# Interface edits in a minibinder against an Aestuariivirga S4 domain protein

The target was the RNA-binding S4 domain-containing protein from Aestuariivirga.

Target sequence: MDKWLVYARFVKHRSTATELVENGLVRLNSQRITKPAHALKPGDILTLNLPREVRVIRVLGEAEKRGPATQAQQLYEDLAPQPSHASAPENLGA

Starting binder sequence: QNHREEEEEIAKILLDNFEDIARFRKSGAEAARLKKKMQRAYKEFRAGKRSAKWFYKLFYKYLQ

Backbone model:
């Protein structure tokens, strides 16, 4: 899970992804997940409680590295799109 | 699988997750108050009185 959040460009650094998960800010389907290494599979629904916004996404795929933003957007689908945001910025706290 | 069943699944997940998310952003009392409003909104969506899109917008509005 933690690497996937970096590859999908929800966070920039793996340490930030680890903190997000360990602090209970990631929910998988209807459950809080606190294990950063928790496996993800296609079809899983994540709710991300980010500093500036909440994101609800479906996992579509996996990656082996942090690629360009266009490749990152192929890893997920926004499920309850907000009118104010096209894609989440990577910047936490700003 | 049709869009209606997917919309019902997503809406249920939003409702199930709402209060715990809201508690990071609002007081516990306000989060509990808004959860009651979300539960009522969910019933209206399930009854066909309101669209899924309306329900999603309300979810985000209450978490601002």
């Amino acid at each position: 899970m933690d690497k996937w959040l970096v590859y999908a460009r929800f966070v920039k650094h793996r340490s930030t992804a680890t903190e997000l998960v360990e602090n209970g800010l990631v929910r998988l389907n209807s459950q809080r997940i606190t294990k950063p290494a928790h496996a993800l599979k296609p079809g899983d629904i994540l709710t991300l409680n980010l500093p500036r916004e909440v994101r609800v996404i479906r996992v579509l795929g996996e990656a082996e590295k942090r690629g360009p933003a266009t490749q990152a957007q192929q890893l997920y689908e926004d499920l309850a799109p907000q009118p104010s945001h096209a894609s989440a910025p990577e910047n936490l706290g700003a | 699988q049709n869009h209606r069943e997917e919309e019902e699944e997503i809406a249920k997940i939003l409702l199930d997750n709402f209060e715990d998310i809201a508690r990071f952003r609002k007081s516990g009392a306000e989060a509990a108050r808004l959860k009651k409003k979300m539960q009522r909104a969910y019933k209206e969506f399930r009854a066909g009185k309101r669209s899924a899109k309306w329900f999603y917008k309300l979810f985000y509005k209450y978490l601002q």

All structures and effects on binding below are a prediction model's presumably reasonable guesses, and none was measured.

## 1. I13V+F59M

In the starting binder, I13 on helix 1 rested against target N29 and I45, and F59 on helix 3 against target V54. The mutant was far inferior by the score. No reliable binding pose emerged, so neither the shorter valine nor the loss of the aromatic ring could be singled out.

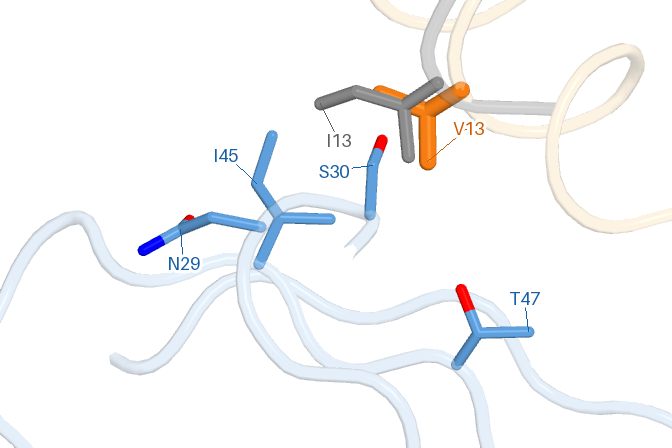
Binder edit I13V near target N29, S30, I45 and T47, with the old side chain gray, the new one orange and target residues blue. Throughout, dashed lines are the polar contacts of just the one model drawn; the text follows the consensus of the predictions, so the two can differ.

## 2. I13Y+I21T

Binder I13 had touched target N29 and I45, while binder I21 lay against target R27, T47 and N49. By the score, this pair was far inferior to the parent sequence. The tyrosine spread to target S30 and V56 and hydrogen-bonded to T47, whereas the threonine touched target V54 and made a backbone hydrogen bond with N49. Binder D16 lost target S30, suggesting that the new contacts came at the expense of the original helix 1 fit.

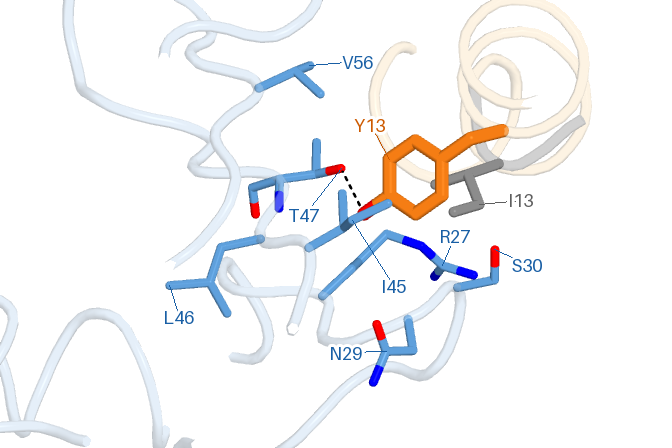
Binder edit I13Y among target N29, S30, I45, T47 and V56.

## 3. D16Y+F24E

Binder D16 had hydrogen-bonded to target S30, and binder F24 had covered target L25. The result was inferior by the score. The tyrosine still touched S30 but without the hydrogen bond, and the glutamate left L25 to bond with target N49. Either loss could have contributed.

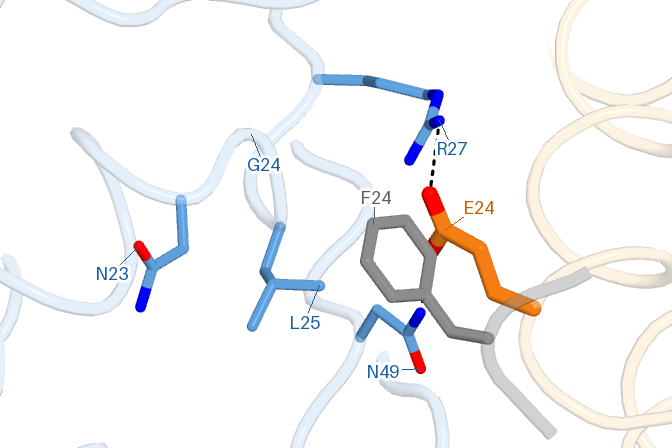
Binder edit F24E beside target L25, R27 and N49.

## 4. L63V

Binder L63, on helix 3, had leaned on target V54. Shortening it gave a mutant inferior by the score. Valine still reached V54, but binder Y60 lost contact with target Q82. The smaller, β-branched residue, which generally suits helices less well, may have disturbed the local packing.

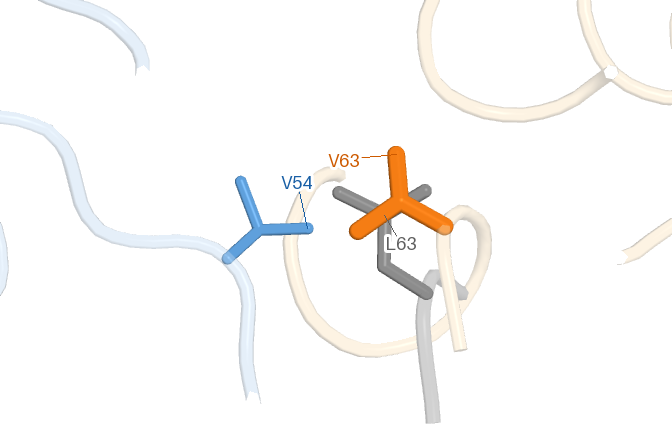
Binder edit L63V opposite target V54.

## 5. Y60L

On helix 3, binder Y60 had contacted target V54, A80 and Q82 and hydrogen-bonded to the A80 backbone. The mutant was superior by the score and became the parent sequence. Leucine kept V54 and A80 without the hydrogen bond; binder F59 gained target T47, and binder Y56 lost target A80. A smaller aliphatic side chain perhaps let the helix settle better on this largely nonpolar patch.

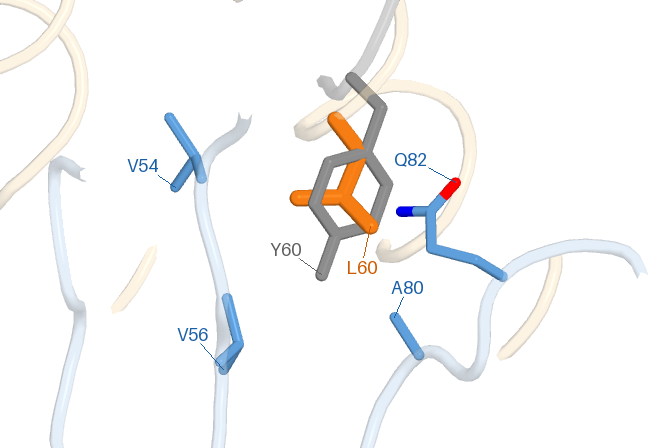
Binder edit Y60L near target V54, V56, A80 and Q82.

## 6. F24R+K37L

Binder F24 had lain against target L25, whereas binder K37, on helix 2, had no persistent target contact. This mutant proved superior by the score, and both edits were carried forward. Arginine retained L25 and added a hydrogen bond to the backbone of target N23, despite the nearby positive charge of target R32. Binder L37 stayed off the interface, and binder Y56 now met target L79. Arginine's combination of aliphatic stem and polar tip plausibly helped, although the two edits were never separated.

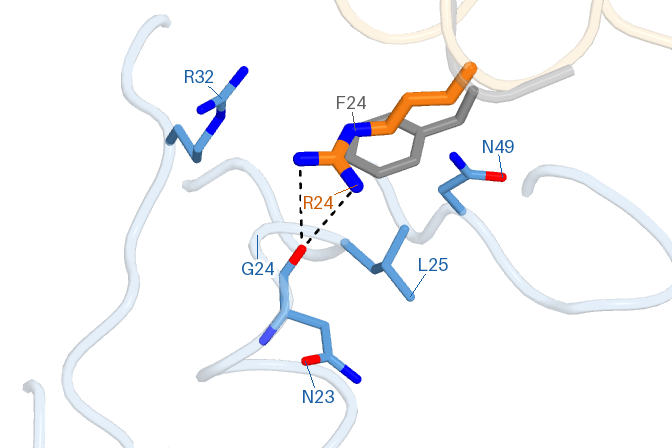
Binder edit F24R beside target N23, L25 and R32.

## 7. K61Y

Binder K61, on helix 3, had made no lasting contact with the target. The mutant was comparable by the score, and the parent sequence was kept. Tyrosine likewise found no steady partner, which probably explained the lack of effect.

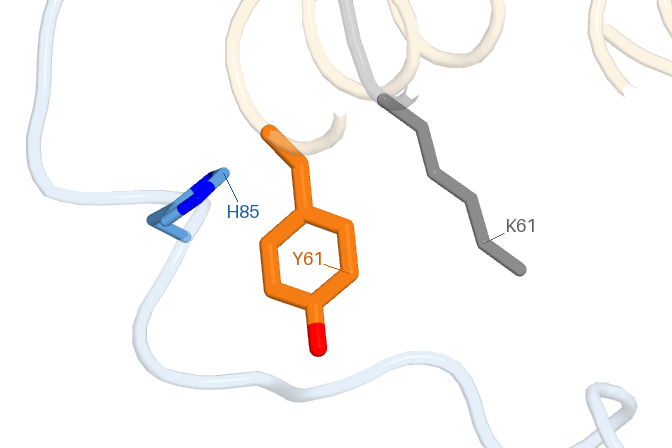
Binder edit K61Y with target H85.

## 8. D16T+N17M

Binder D16 had hydrogen-bonded to target S30, and binder N17 to target R27, T47 and the N29 backbone. Replacing both was far inferior by the score, and the binder could not be placed with confidence. Methionine cannot reproduce the hydrogen bonds of an amide, a likely cause, though D16T may have shared in it.

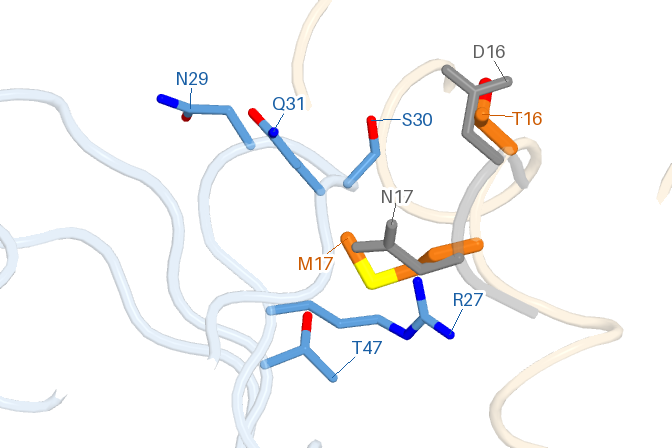
Binder edits D16T+N17M near target R27, N29, S30 and T47.

## 9. D20E

Binder D20, on helix 1, had formed salt bridges with target R27 and R32. By the score, the mutant was about level with the parent sequence and was not adopted. Glutamate preserved both bridges, so the flexible arginines apparently accommodated the longer acid.

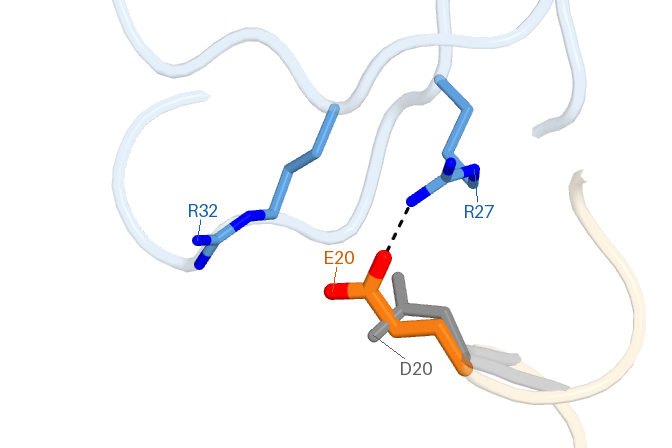
Binder edit D20E facing target R27 and R32.

## 10. I13L+R24A

Binder I13 had sat against target N29 and I45, and binder R24 had engaged target L25 and the N23 backbone. The mutant was far inferior by the score. Leucine kept the isoleucine's partners and added target S30, while alanine only grazed target N49. Hydrogen bonds from binder D16 to target S30 and from binder N17 to target T47 disappeared. Altered branching at position 13 may have displaced these neighbours, but removing the arginine could also have mattered.

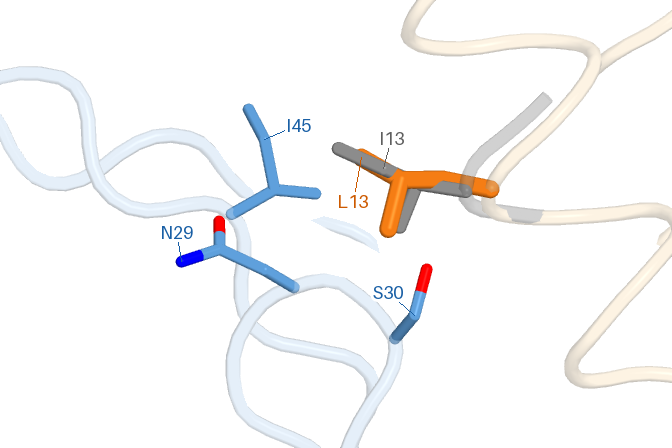
Binder edit I13L against target N29, S30 and I45.

## 11. I21Y

Binder I21 had nestled among the target's strand residues R27, T47 and N49. This single edit was far inferior by the score. The predicted pose was too uncertain to assign contacts, but the aromatic ring was presumably too large for the site.

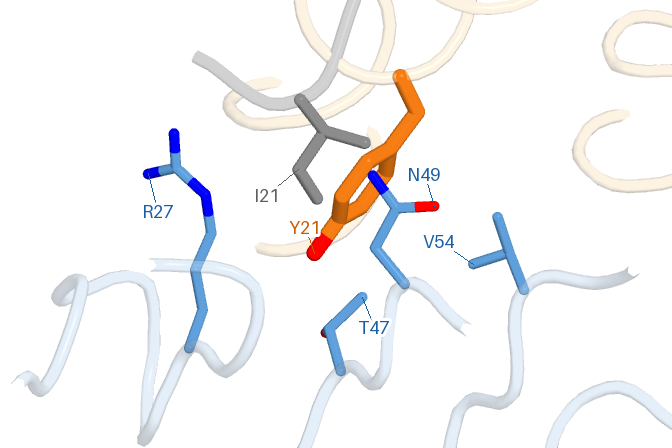
Binder edit I21Y near target R27, T47, N49 and V54.

## 12. R25S

Binder R25 had reached from helix 1 to hydrogen-bond with target N49 and the L50 backbone, and lay along target V54. By the score, serine was far inferior. It held no steady target contact; binder I21 also lost target N49, and binder R24 its bond to target N23. The long arginine thus appeared to anchor this part of the helix.

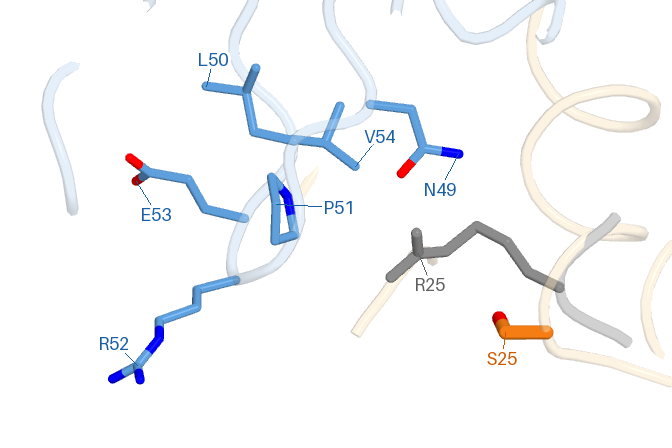
Binder edit R25S beside target N49, L50 and V54.

## 13. D16E+D20A

Binder D16 had bonded to target S30, and binder D20 had paired with target R27 and R32. The mutant was essentially equivalent by the score, leaving the parent sequence in place. Glutamate maintained the S30 hydrogen bond, whereas alanine merely brushed R27. The lost salt bridges seemed to contribute little, as is common for charge pairs that compete with water.

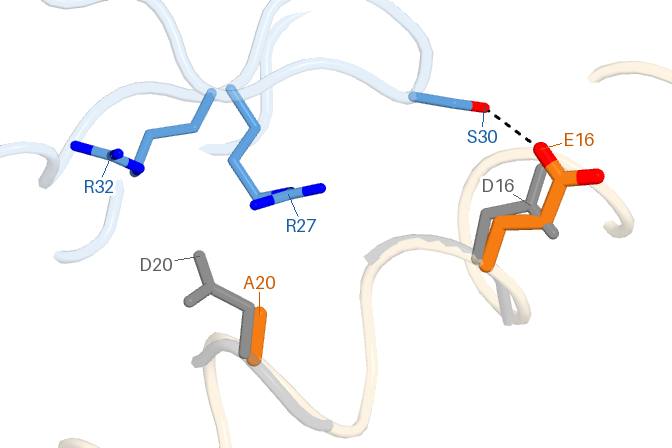
Binder edits D16E+D20A near target R27, S30 and R32.

## 14. Y56R+F59A

On helix 3 of the parent sequence, Y56 touched target L79, and F59 touched target T47 and V56. The combination was inferior by the score. Arginine hydrogen-bonded to the L79 backbone, but alanine had no stable target contact, and binder I10 lost target I45. Loss of the phenylalanine's nonpolar packing was a plausible cause, though it was not tested alone.

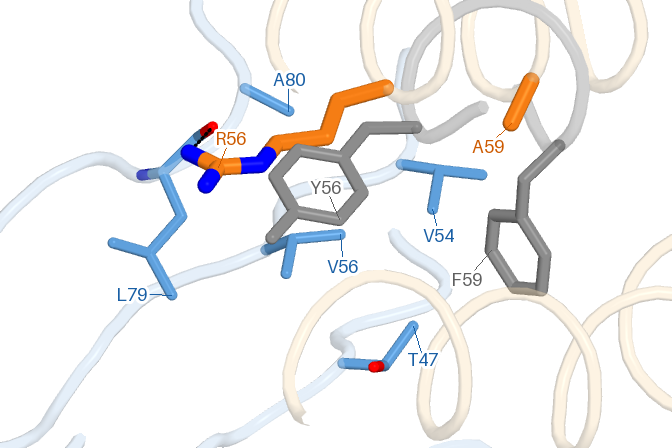
Binder edits Y56R+F59A opposite target T47, V56 and L79.

## 15. E9R+L14M+A29R+Y56K

Binder L14 on helix 1 had contacted target V56, and binder Y56 target L79; binder E9 (helix 1) and A29 (helix 2) had no regular target partners. Superior by the score, this mutant became the parent sequence. Lysine both lay against L79 and hydrogen-bonded to its backbone, and methionine retained V56. Binder R9 only skimmed target N29, G43 and I45, and binder R29 stayed off the interface. The lysine's dual contact may have helped, but no edit was isolated. Binder I10, F59 and L60 also lost some packing, so the contacts did not fully explain the gain.

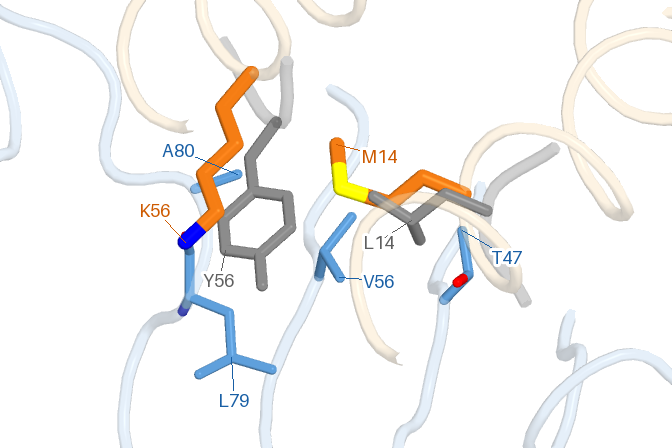
Binder edits L14M+Y56K near target T47, V56, L79 and A80.

## 16. D20A+R24H

Binder D20 had bridged to target R27 and R32, and binder R24 had met target L25 and the N23 backbone. The mutant was on a par with the parent sequence by the score and was not retained. Alanine still touched R27, histidine kept L25, and binder K56 gained target A80. Covering L25 therefore seemed more important than the N23 hydrogen bond or the salt bridges.

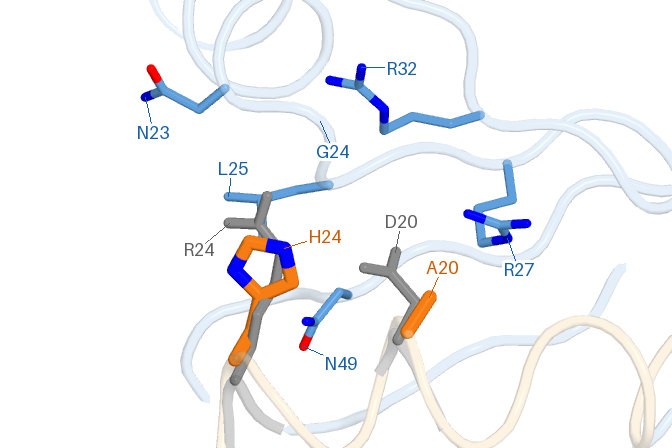
Binder edits D20A+R24H beside target N23, L25, R27 and R32.

## 17. N17Y

Binder N17 had linked target R27, T47 and the N29 backbone through hydrogen bonds. Tyrosine here was far inferior by the score. Its ring lay on target T47, V54 and V56 with none of those bonds, and binder I21 lost target R27 and T47. Added bulk apparently could not replace a small, well-placed amide.

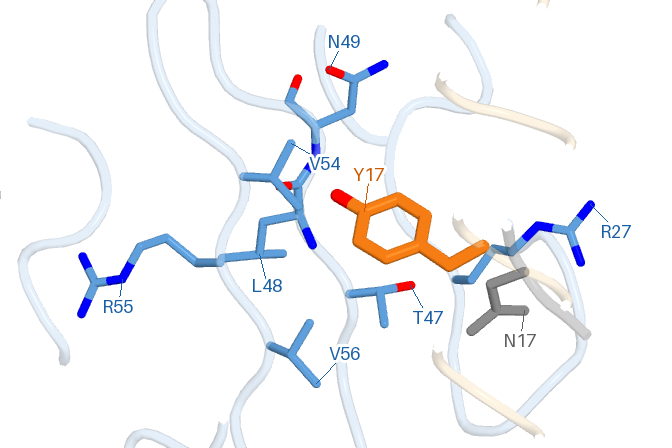
Binder edit N17Y among target R27, T47, V54 and V56.

## Final design and what the predictions favored

The best design was mutant 15, which carried E9R+L14M+F24R+A29R+K37L+Y56K+Y60L. It was far superior to the starting binder by the score, and its interface was predicted with confidence.

Final binder sequence: QNHREEEERIAKIMLDNFEDIARRRKSGREAARLKKLMQRAYKEFRAGKRSAKWFKKLFLKYLQ

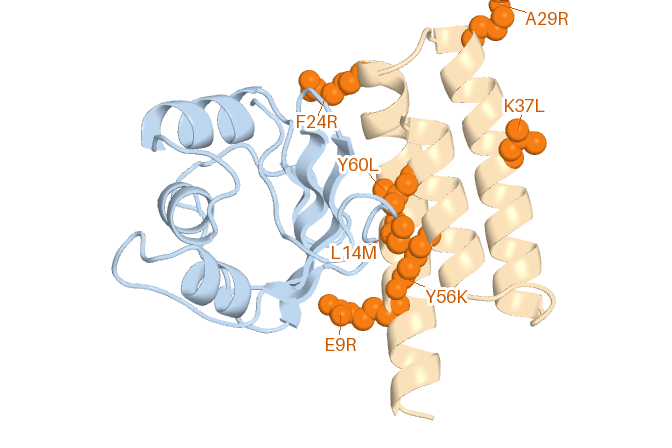
The final complex, with the target pale blue, the binder pale orange and side chains that differ from the start as orange spheres.

Predicted binding rested chiefly on binder helix 1. Single edits supported asparagine at 17 for hydrogen bonds to target R27, N29 and T47, compact isoleucine at 21 against the target's strands, and arginine at 25 to reach target N49 and L50. Evidence from combined edits also favored isoleucine at binder position 13, an acid at 16 that bonds to target S30, and a side chain at 24 that covers target L25. The salt bridges from binder position 20 appeared dispensable.

On binder helix 3, the predictions favored nonpolar packing on target V54, V56 and A80, with leucine over tyrosine at 60 and leucine over valine at 63. Less certainly, they favored phenylalanine at 59 and lysine at 56, the latter against target L79. They argued against aromatic bulk at binder positions 17 and 21, against shortening 25 or 63, and probably against replacing 13 or 59.